# Shaping a nanobody against a Streptomyces pentapeptide repeat protein

A glutamate near the end of a helix marks one edge of a binding site on a pentapeptide repeat-containing protein from Streptomyces. Its charged tip can accept hydrogen bonds, while its short hydrocarbon stem offers a surface to lean on. The rest of this mostly helical site mixes nonpolar and polar residues.

Target sequence: MTDRYVEAIKLLASDRTVERLGGIYALERIMRDSPKDHLTVVEVLASFIREHTLVATDEEEPLQSDHHPTEPVQAALTVLGRRPIAHEPFRIDLRGTDLRGADLKQARLDRVRLGSARLDGSDLTEARLEDAWLQETRLEGVWLDRAYLSAANLRAANLRGASLVDANLAQAKLIGTDLSTAHGCTTEQIQAAAVLDESTKLPAVE

Starting nanobody (VHH): QVQLQESGGGLVQAGGSLRLSCAASGNPSSLYLMGWYRQAPGKEREFVAAIFRDGDAYYADSVKGRFTISRDNAKNTVYLQMNSLKPEDTAVYYCASLLSGYWGQGTQVTVSS

A model of the two together, with the target as the first chain:
Amino acid sequence: MTDRYVEAIKLLASDRTVERLGGIYALERIMRDSPKDHLTVVEVLASFIREHTLVATDEEEPLQSDHHPTEPVQAALTVLGRRPIAHEPFRIDLRGTDLRGADLKQARLDRVRLGSARLDGSDLTEARLEDAWLQETRLEGVWLDRAYLSAANLRAANLRGASLVDANLAQAKLIGTDLSTAHGCTTEQIQAAAVLDESTKLPAVE
Amino acid sequence: QVQLQESGGGLVQAGGSLRLSCAASGNPSSLYLMGWYRQAPGKEREFVAAIFRDGDAYYADSVKGRFTISRDNAKNTVYLQMNSLKPEDTAVYYCASLLSGYWGQGTQVTVSS
């Protein structure tokens, strides 16, 4: 642990947006320069995201689709999504977070826990979500073009209006999943690739 | 939300010791990174110490070797042991949940010369 940690912690704890951004990027530098600090930095960033994406369950549901994360939250998501490859003996925990409108293009989110999170309108184009846990996740209108969803658990997820052009759904678990207005994939493609049952709502287009 | 309540402040002579406590309540994930800040009259609030849930601790240079931060996760309580106190340590000491931005009301520490 170094004085860089003390400076990053001080910046991240600031009330000022520019300082929080500096703290997040300082943590990214520490993670890249010091593999032994990888797990701690990942947990700090995940905790920061959780603390700043309070889910106002009943009260905030009607808000319009121009929602997006604050700049520090988006920066933390970006840094997590591009983190170095390293051994992670846990799943990054983002359950129940409000991530509507997030920019997660090409993010490395394999094995992430996103159960019950809100990702409506977010951009997950080319994101890696292999083996991710997305049970009951809200994904209305999400961009998942060319995303890697193999073996992802999407049980009871809401994918209404999602774009799935060239998405990889091999062995994805779609039991109870609502794909009824999703586009960019056919019922045949979904049935051939994924695990589903009679509760799965498939696109109406054949 | 997080609620934080400090205790243990008071008046002490230079060279003396005090132990501050911070009782925390709220979502356990909000308590991952806890810390202490202080604000002397006429000065900006400054970082004192921080501690992760696993016990890793970090200190401002001005207090290294004299102050020790610790925590009891079962009681959701954070402590600041302050030794070799100097008059310049006089301040209101605030407990904080650093990632969530919540603060306690503060406890006064006064070090007489």

All structures here are predicted, and all outcomes are computed from them rather than measured. Residues are numbered sequentially along each chain, without an antibody numbering scheme.

At the start, that glutamate, target Glu51, meets binder Ser30 in CDR1 and Ser100 in CDR3. Binder Leu33, Phe52 and Tyr58 gather around target Ile9. In the binder's framework, Phe47 lies against target Val6 and Lys10, and Lys64 forms a salt bridge with target Asp3. Each variant is made from the current lead and compared with it.

## Ser100Trp

Binder Ser100 rests against target Glu51. What happens when it becomes tryptophan?

The variant ranks worse than the starting design and is set aside. The prediction cannot place it reliably on the target, so its contacts are unknown. The bulky indole may be hard to fit here.

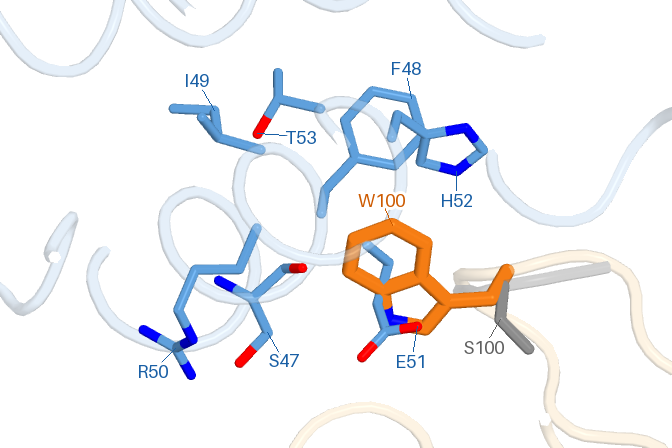
Ser100Trp laid onto the earlier design's pose, with the old side chain gray, the new one orange and target residues, including Glu51 and His52, blue. Only one of the repeated predictions is pictured each time, with dashes for its possible hydrogen bonds; a bond that most other predictions lack is treated as absent in the text.

## Ser29Ile and Ser100Gly

Binder Ser29 in CDR1 grazes target Arg50 and Glu51, and binder Ser100 leans on that same glutamate. How do isoleucine at 29 and glycine at 100 fare together?

The pair scores below the starting design, which remains the current lead. No dependable binding arrangement emerges. Glycine removes a side chain and may loosen CDR3, but its effect cannot be separated from the isoleucine's.

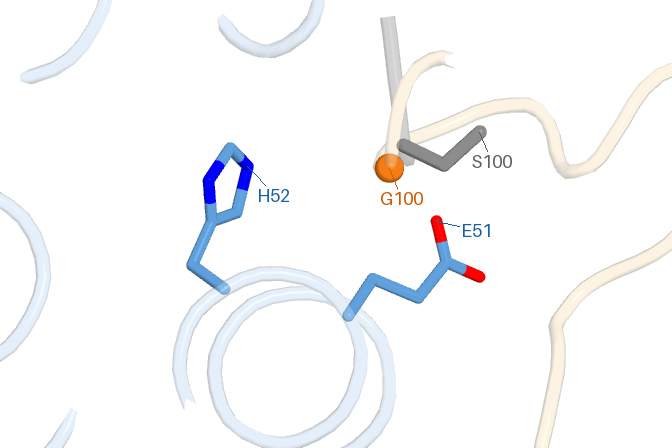
Ser100Gly beside target Glu51 and His52.

## Phe52Leu

In CDR2, binder Phe52 lies against target Ile9, Thr40 and Val44. What does trading its ring for leucine do?

This variant ranks far better and becomes the current lead. Leu52 only brushes target Thr40 and Val44, but contacts around target Glu51 rearrange. Binder Tyr32 gains a backbone hydrogen bond to it and Leu99 settles against it, while Ser30 loses a hydrogen bond and Ser100 its packing there. The smaller side chain may let the whole nanobody seat more comfortably, which would explain a gain despite less local contact.

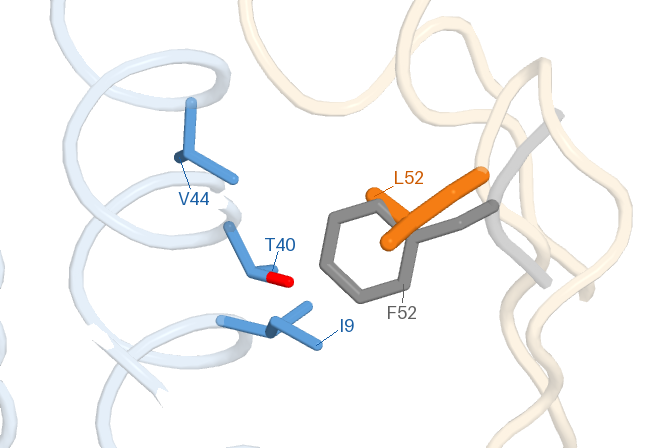
Phe52Leu with target Ile9, Thr40 and Val44.

## Tyr59Leu and Leu98Val

Binder Tyr59 in CDR2 just reaches target Val6, and binder Leu98 in CDR3 sits against target Ala13. What follows from leucine at 59 and valine at 98?

The combination is predicted to be very harmful and is dropped. Both new residues keep the old contacts, yet binder Tyr32 loses its bond to target Glu51, and binder Leu99 leaves target Leu12 and Glu51. Binder Ser29 and Ser30 hydrogen-bond to the glutamate instead. This suggests a drift back toward the starting arrangement, for which either change could be responsible.

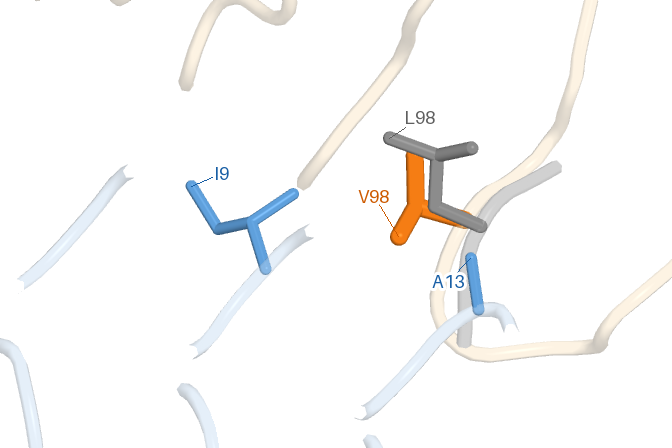
Leu98Val near target Ile9 and Ala13.

## Leu99Ile

Binder Leu99 in CDR3 nestles among target Leu12, Val44, Ser47, Phe48 and Glu51, with a backbone hydrogen bond to target His52. How does its isomer, isoleucine, compare?

It underperforms in silico, so leucine stays. Ile99 keeps the backbone bond and the contacts with target Ser47 and Glu51, but loses Leu12, Val44 and Phe48. Binder Tyr32 also gives up its bond to the glutamate. Isoleucine branches closer to the backbone, which probably makes it a poorer shape for this nonpolar patch.

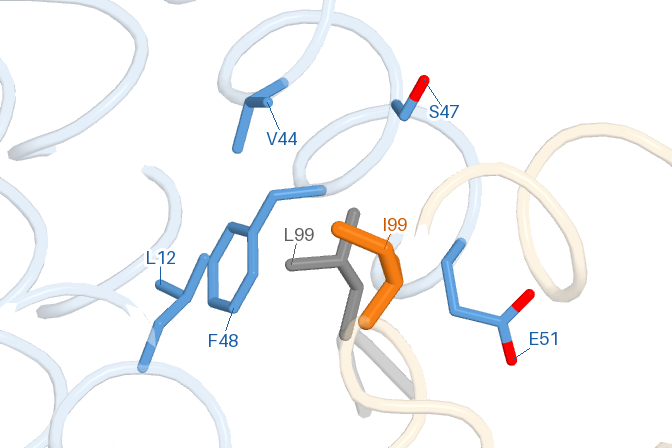
Leu99Ile among target Leu12, Val44, Ser47, Phe48 and Glu51.

## Tyr32Lys

Binder Tyr32 in CDR1 lies along target Glu43, Val44 and Ser47 and makes a backbone hydrogen bond with target Glu51. What if lysine takes its place?

The variant scores far below the current lead and is discarded. Its placement on the target is uncertain. Although glutamates are nearby, a flexible, positively charged chain seems a poor substitute for the shape of tyrosine's ring and hydroxyl.

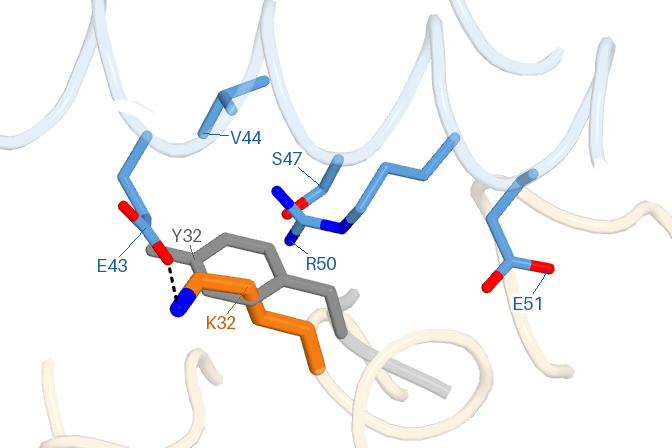
Tyr32Lys with target Glu43, Val44, Ser47, Arg50 and Glu51.

## Tyr58Lys

In CDR2, binder Tyr58 rests on target Tyr5 and Ile9. How does lysine do here?

This variant is expected to be a much weaker binder and is not kept. It yields no trustworthy model of the complex. A likely cost is putting a charge where a broad ring covers nonpolar surface.

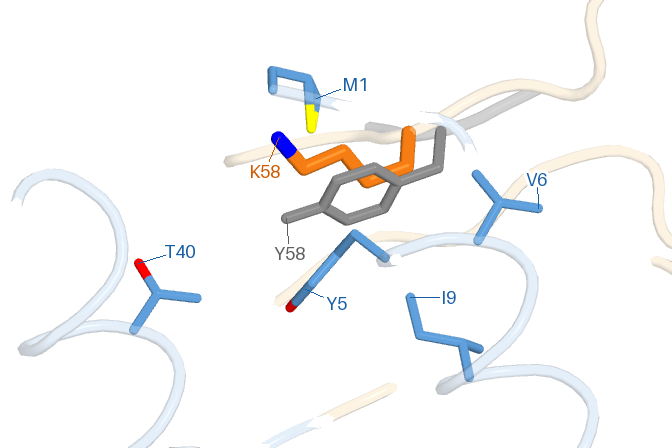
Tyr58Lys near target Tyr5, Val6 and Ile9.

## Tyr58Ile

Isoleucine is nonpolar, like much of the surface that binder Tyr58 meets on target Tyr5 and Ile9. What is its effect at this position?

The change ranks far worse, and tyrosine remains. The nanobody's position is again unresolved. Hydrophobicity alone appears insufficient, perhaps because a short, branched chain lacks the ring's reach and flat face.

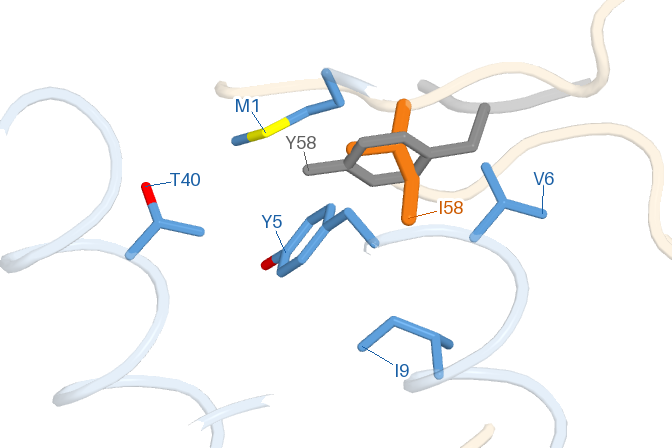
Tyr58Ile near target Tyr5, Val6 and Ile9.

## Leu99Val

The contacts of binder Leu99 include the nonpolar target residues Leu12, Val44 and Phe48. What comes of shortening it to valine?

The variant underperforms by a wide margin in silico and is left behind. There is no reliable structure to inspect. Valine branches early like isoleucine and is shorter still, so both results suggest that this position needs leucine's reach.

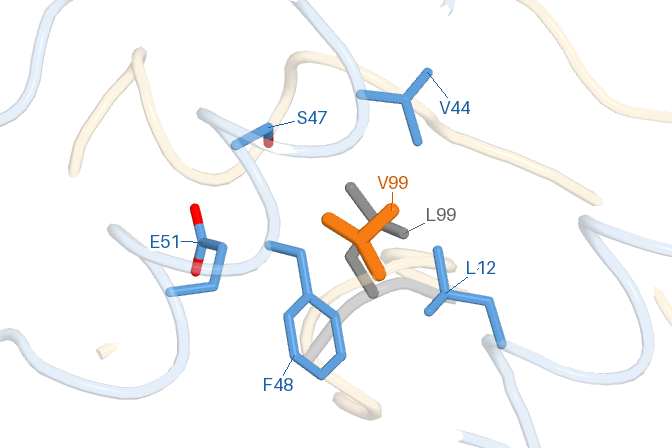
Leu99Val among target Leu12, Val44, Ser47, Phe48 and Glu51.

## Ser30Phe

In the current lead, binder Ser30 sits against target Glu51. How does a phenylalanine there affect the design?

The change is predicted to be helpful, and the variant becomes the current lead. Phe30 meets the same glutamate and adds no partners, so the contacts alone do not explain the gain. The ring may cover more of the glutamate's hydrocarbon stem.

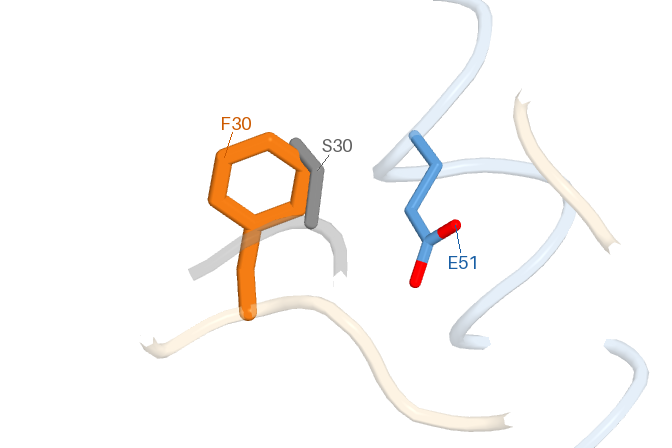
Ser30Phe beside target Glu51.

## Tyr59His and Ser100Val

Binder Tyr59 skims target Val6, while binder Ser100 now rests on target Glu51 and has a backbone hydrogen bond to it. What do histidine at 59 and valine at 100 bring?

Together they outperform the current lead in silico, and both are carried forward. His59 still only skims target Val6. Val100 lacks the hydrogen bond but lies against target His52 as well as Glu51, and binder Leu99 loses contact with target Val44. Valine's broader packing is a plausible reason, though neither change is tested alone.

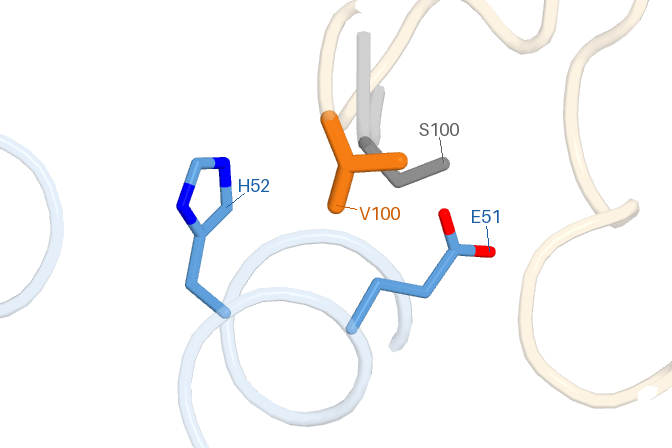
Ser100Val beside target Glu51 and His52.

## Tyr32Trp

Binder Tyr32 still lines target Glu43, Val44 and Ser47 and bonds to target Glu51. How does another aromatic residue, tryptophan, compare?

A much weaker binder is predicted, so tyrosine is retained. The variant cannot be positioned with confidence. Taken with the lysine result, this suggests a fit specific to tyrosine, since indole is wider and has no hydroxyl.

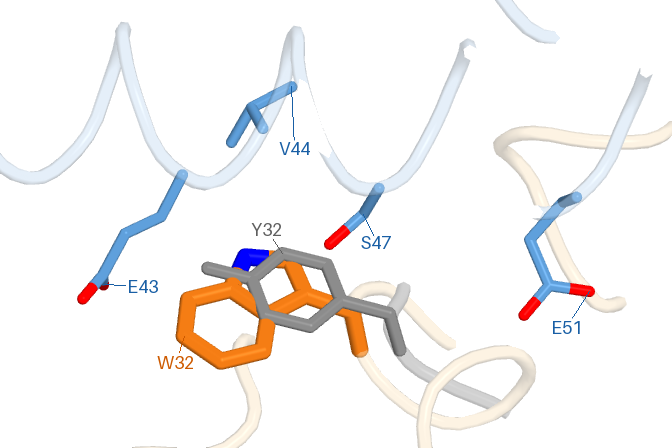
Tyr32Trp with target Glu43, Val44, Ser47 and Glu51.

## Ala50Val

Binder Ala50 in CDR2 sits against target Ile9. What happens when it grows to valine?

The variant scores far below the current lead, which keeps alanine. Val50 makes only glancing contact with target Ile9, and binder Tyr58 loses that residue, although binder Phe30 picks up target Leu54. The extra bulk may nudge CDR2 away from the helix.

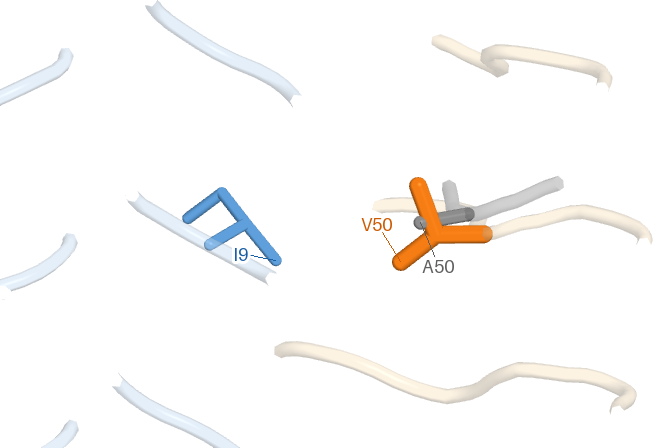
Ala50Val beside target Ile9.

## Tyr58Arg

Binder Tyr58 continues to cover target Tyr5 and Ile9. How does arginine, long and with a flat, charged tip, fare in its place?

It is predicted to be very harmful and is not adopted. Arg58 touches target Met1, Tyr5 and Val6 but misses Ile9. As with lysine and isoleucine, the likely shortfall is the absence of an aromatic ring spanning target Tyr5 and Ile9.

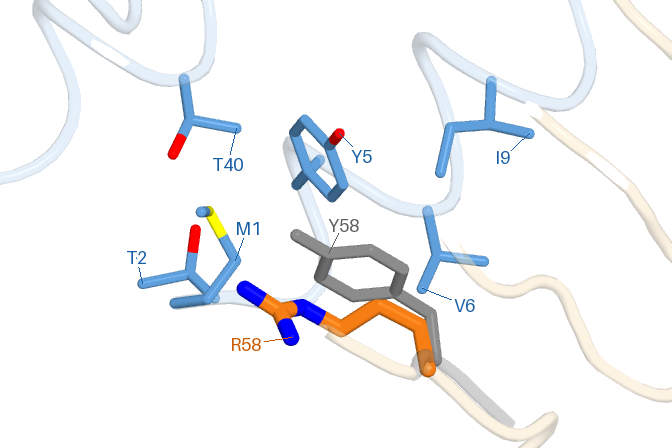
Tyr58Arg with target Met1, Tyr5, Val6 and Ile9.

## Leu52Phe and Val100Ser

Binder Leu52 now rests on target Val44, and binder Val100 on target Glu51 and His52. What does restoring both starting residues do?

The variant ranks far worse, leaving the current lead unchanged. Phe52 adds target Thr40, Ser100 gives up target His52, and binder Ala50 and Tyr58 both lose target Ile9. This fits the idea that phenylalanine at 52 hinders seating, but each change's share is unknown.

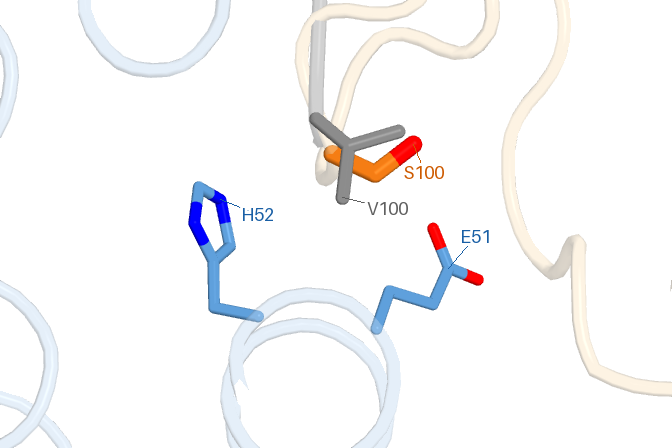
Val100Ser beside target Glu51 and His52.

## The design with Ser30Phe, Phe52Leu, Tyr59His and Ser100Val

The best design carries these four changes. It ranks far better than the start, and its interface is predicted with confidence.

Final sequence: QVQLQESGGGLVQAGGSLRLSCAASGNPSFLYLMGWYRQAPGKEREFVAAILRDGDAYHADSVKGRFTISRDNAKNTVYLQMNSLKPEDTAVYYCASLLVGYWGQGTQVTVSS

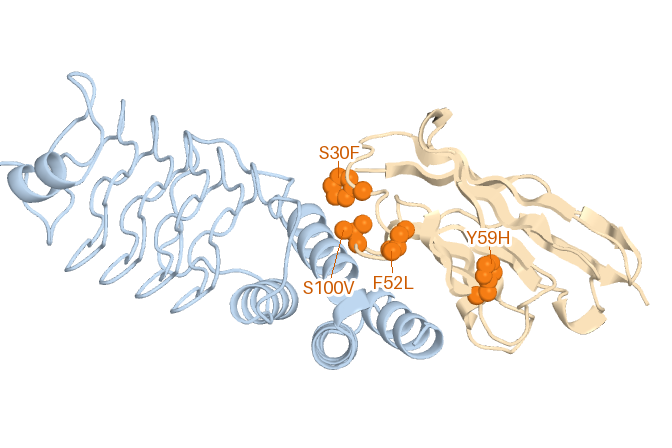
The whole final complex, with the target pale blue, the binder pale orange and the side chains that differ from the start as orange spheres.

## What this target wants from a binder

Around target Tyr5 and Ile9, the predictions favor tyrosine at binder position 58, with a small alanine at 50 and leucine over phenylalanine at 52. Along the target stretch from Glu43 to His52, they favor tyrosine at binder position 32 and leucine at 99. Target Glu51 appears to suit nonpolar neighbors: binder Phe30 and, less certainly, Val100, which arrives together with His59. Binder Leu33, Phe47, Lys64 and Leu98 also contribute contacts, though none is varied on its own.

The predictions disfavor lysine or tryptophan at binder position 32, charged or aliphatic replacements at 58, and early branching at 99. They also argue against added bulk at 50 and tryptophan at 100. Overall, they favor side chains sized to let the nanobody lie against target Ile9 and Glu51 at once.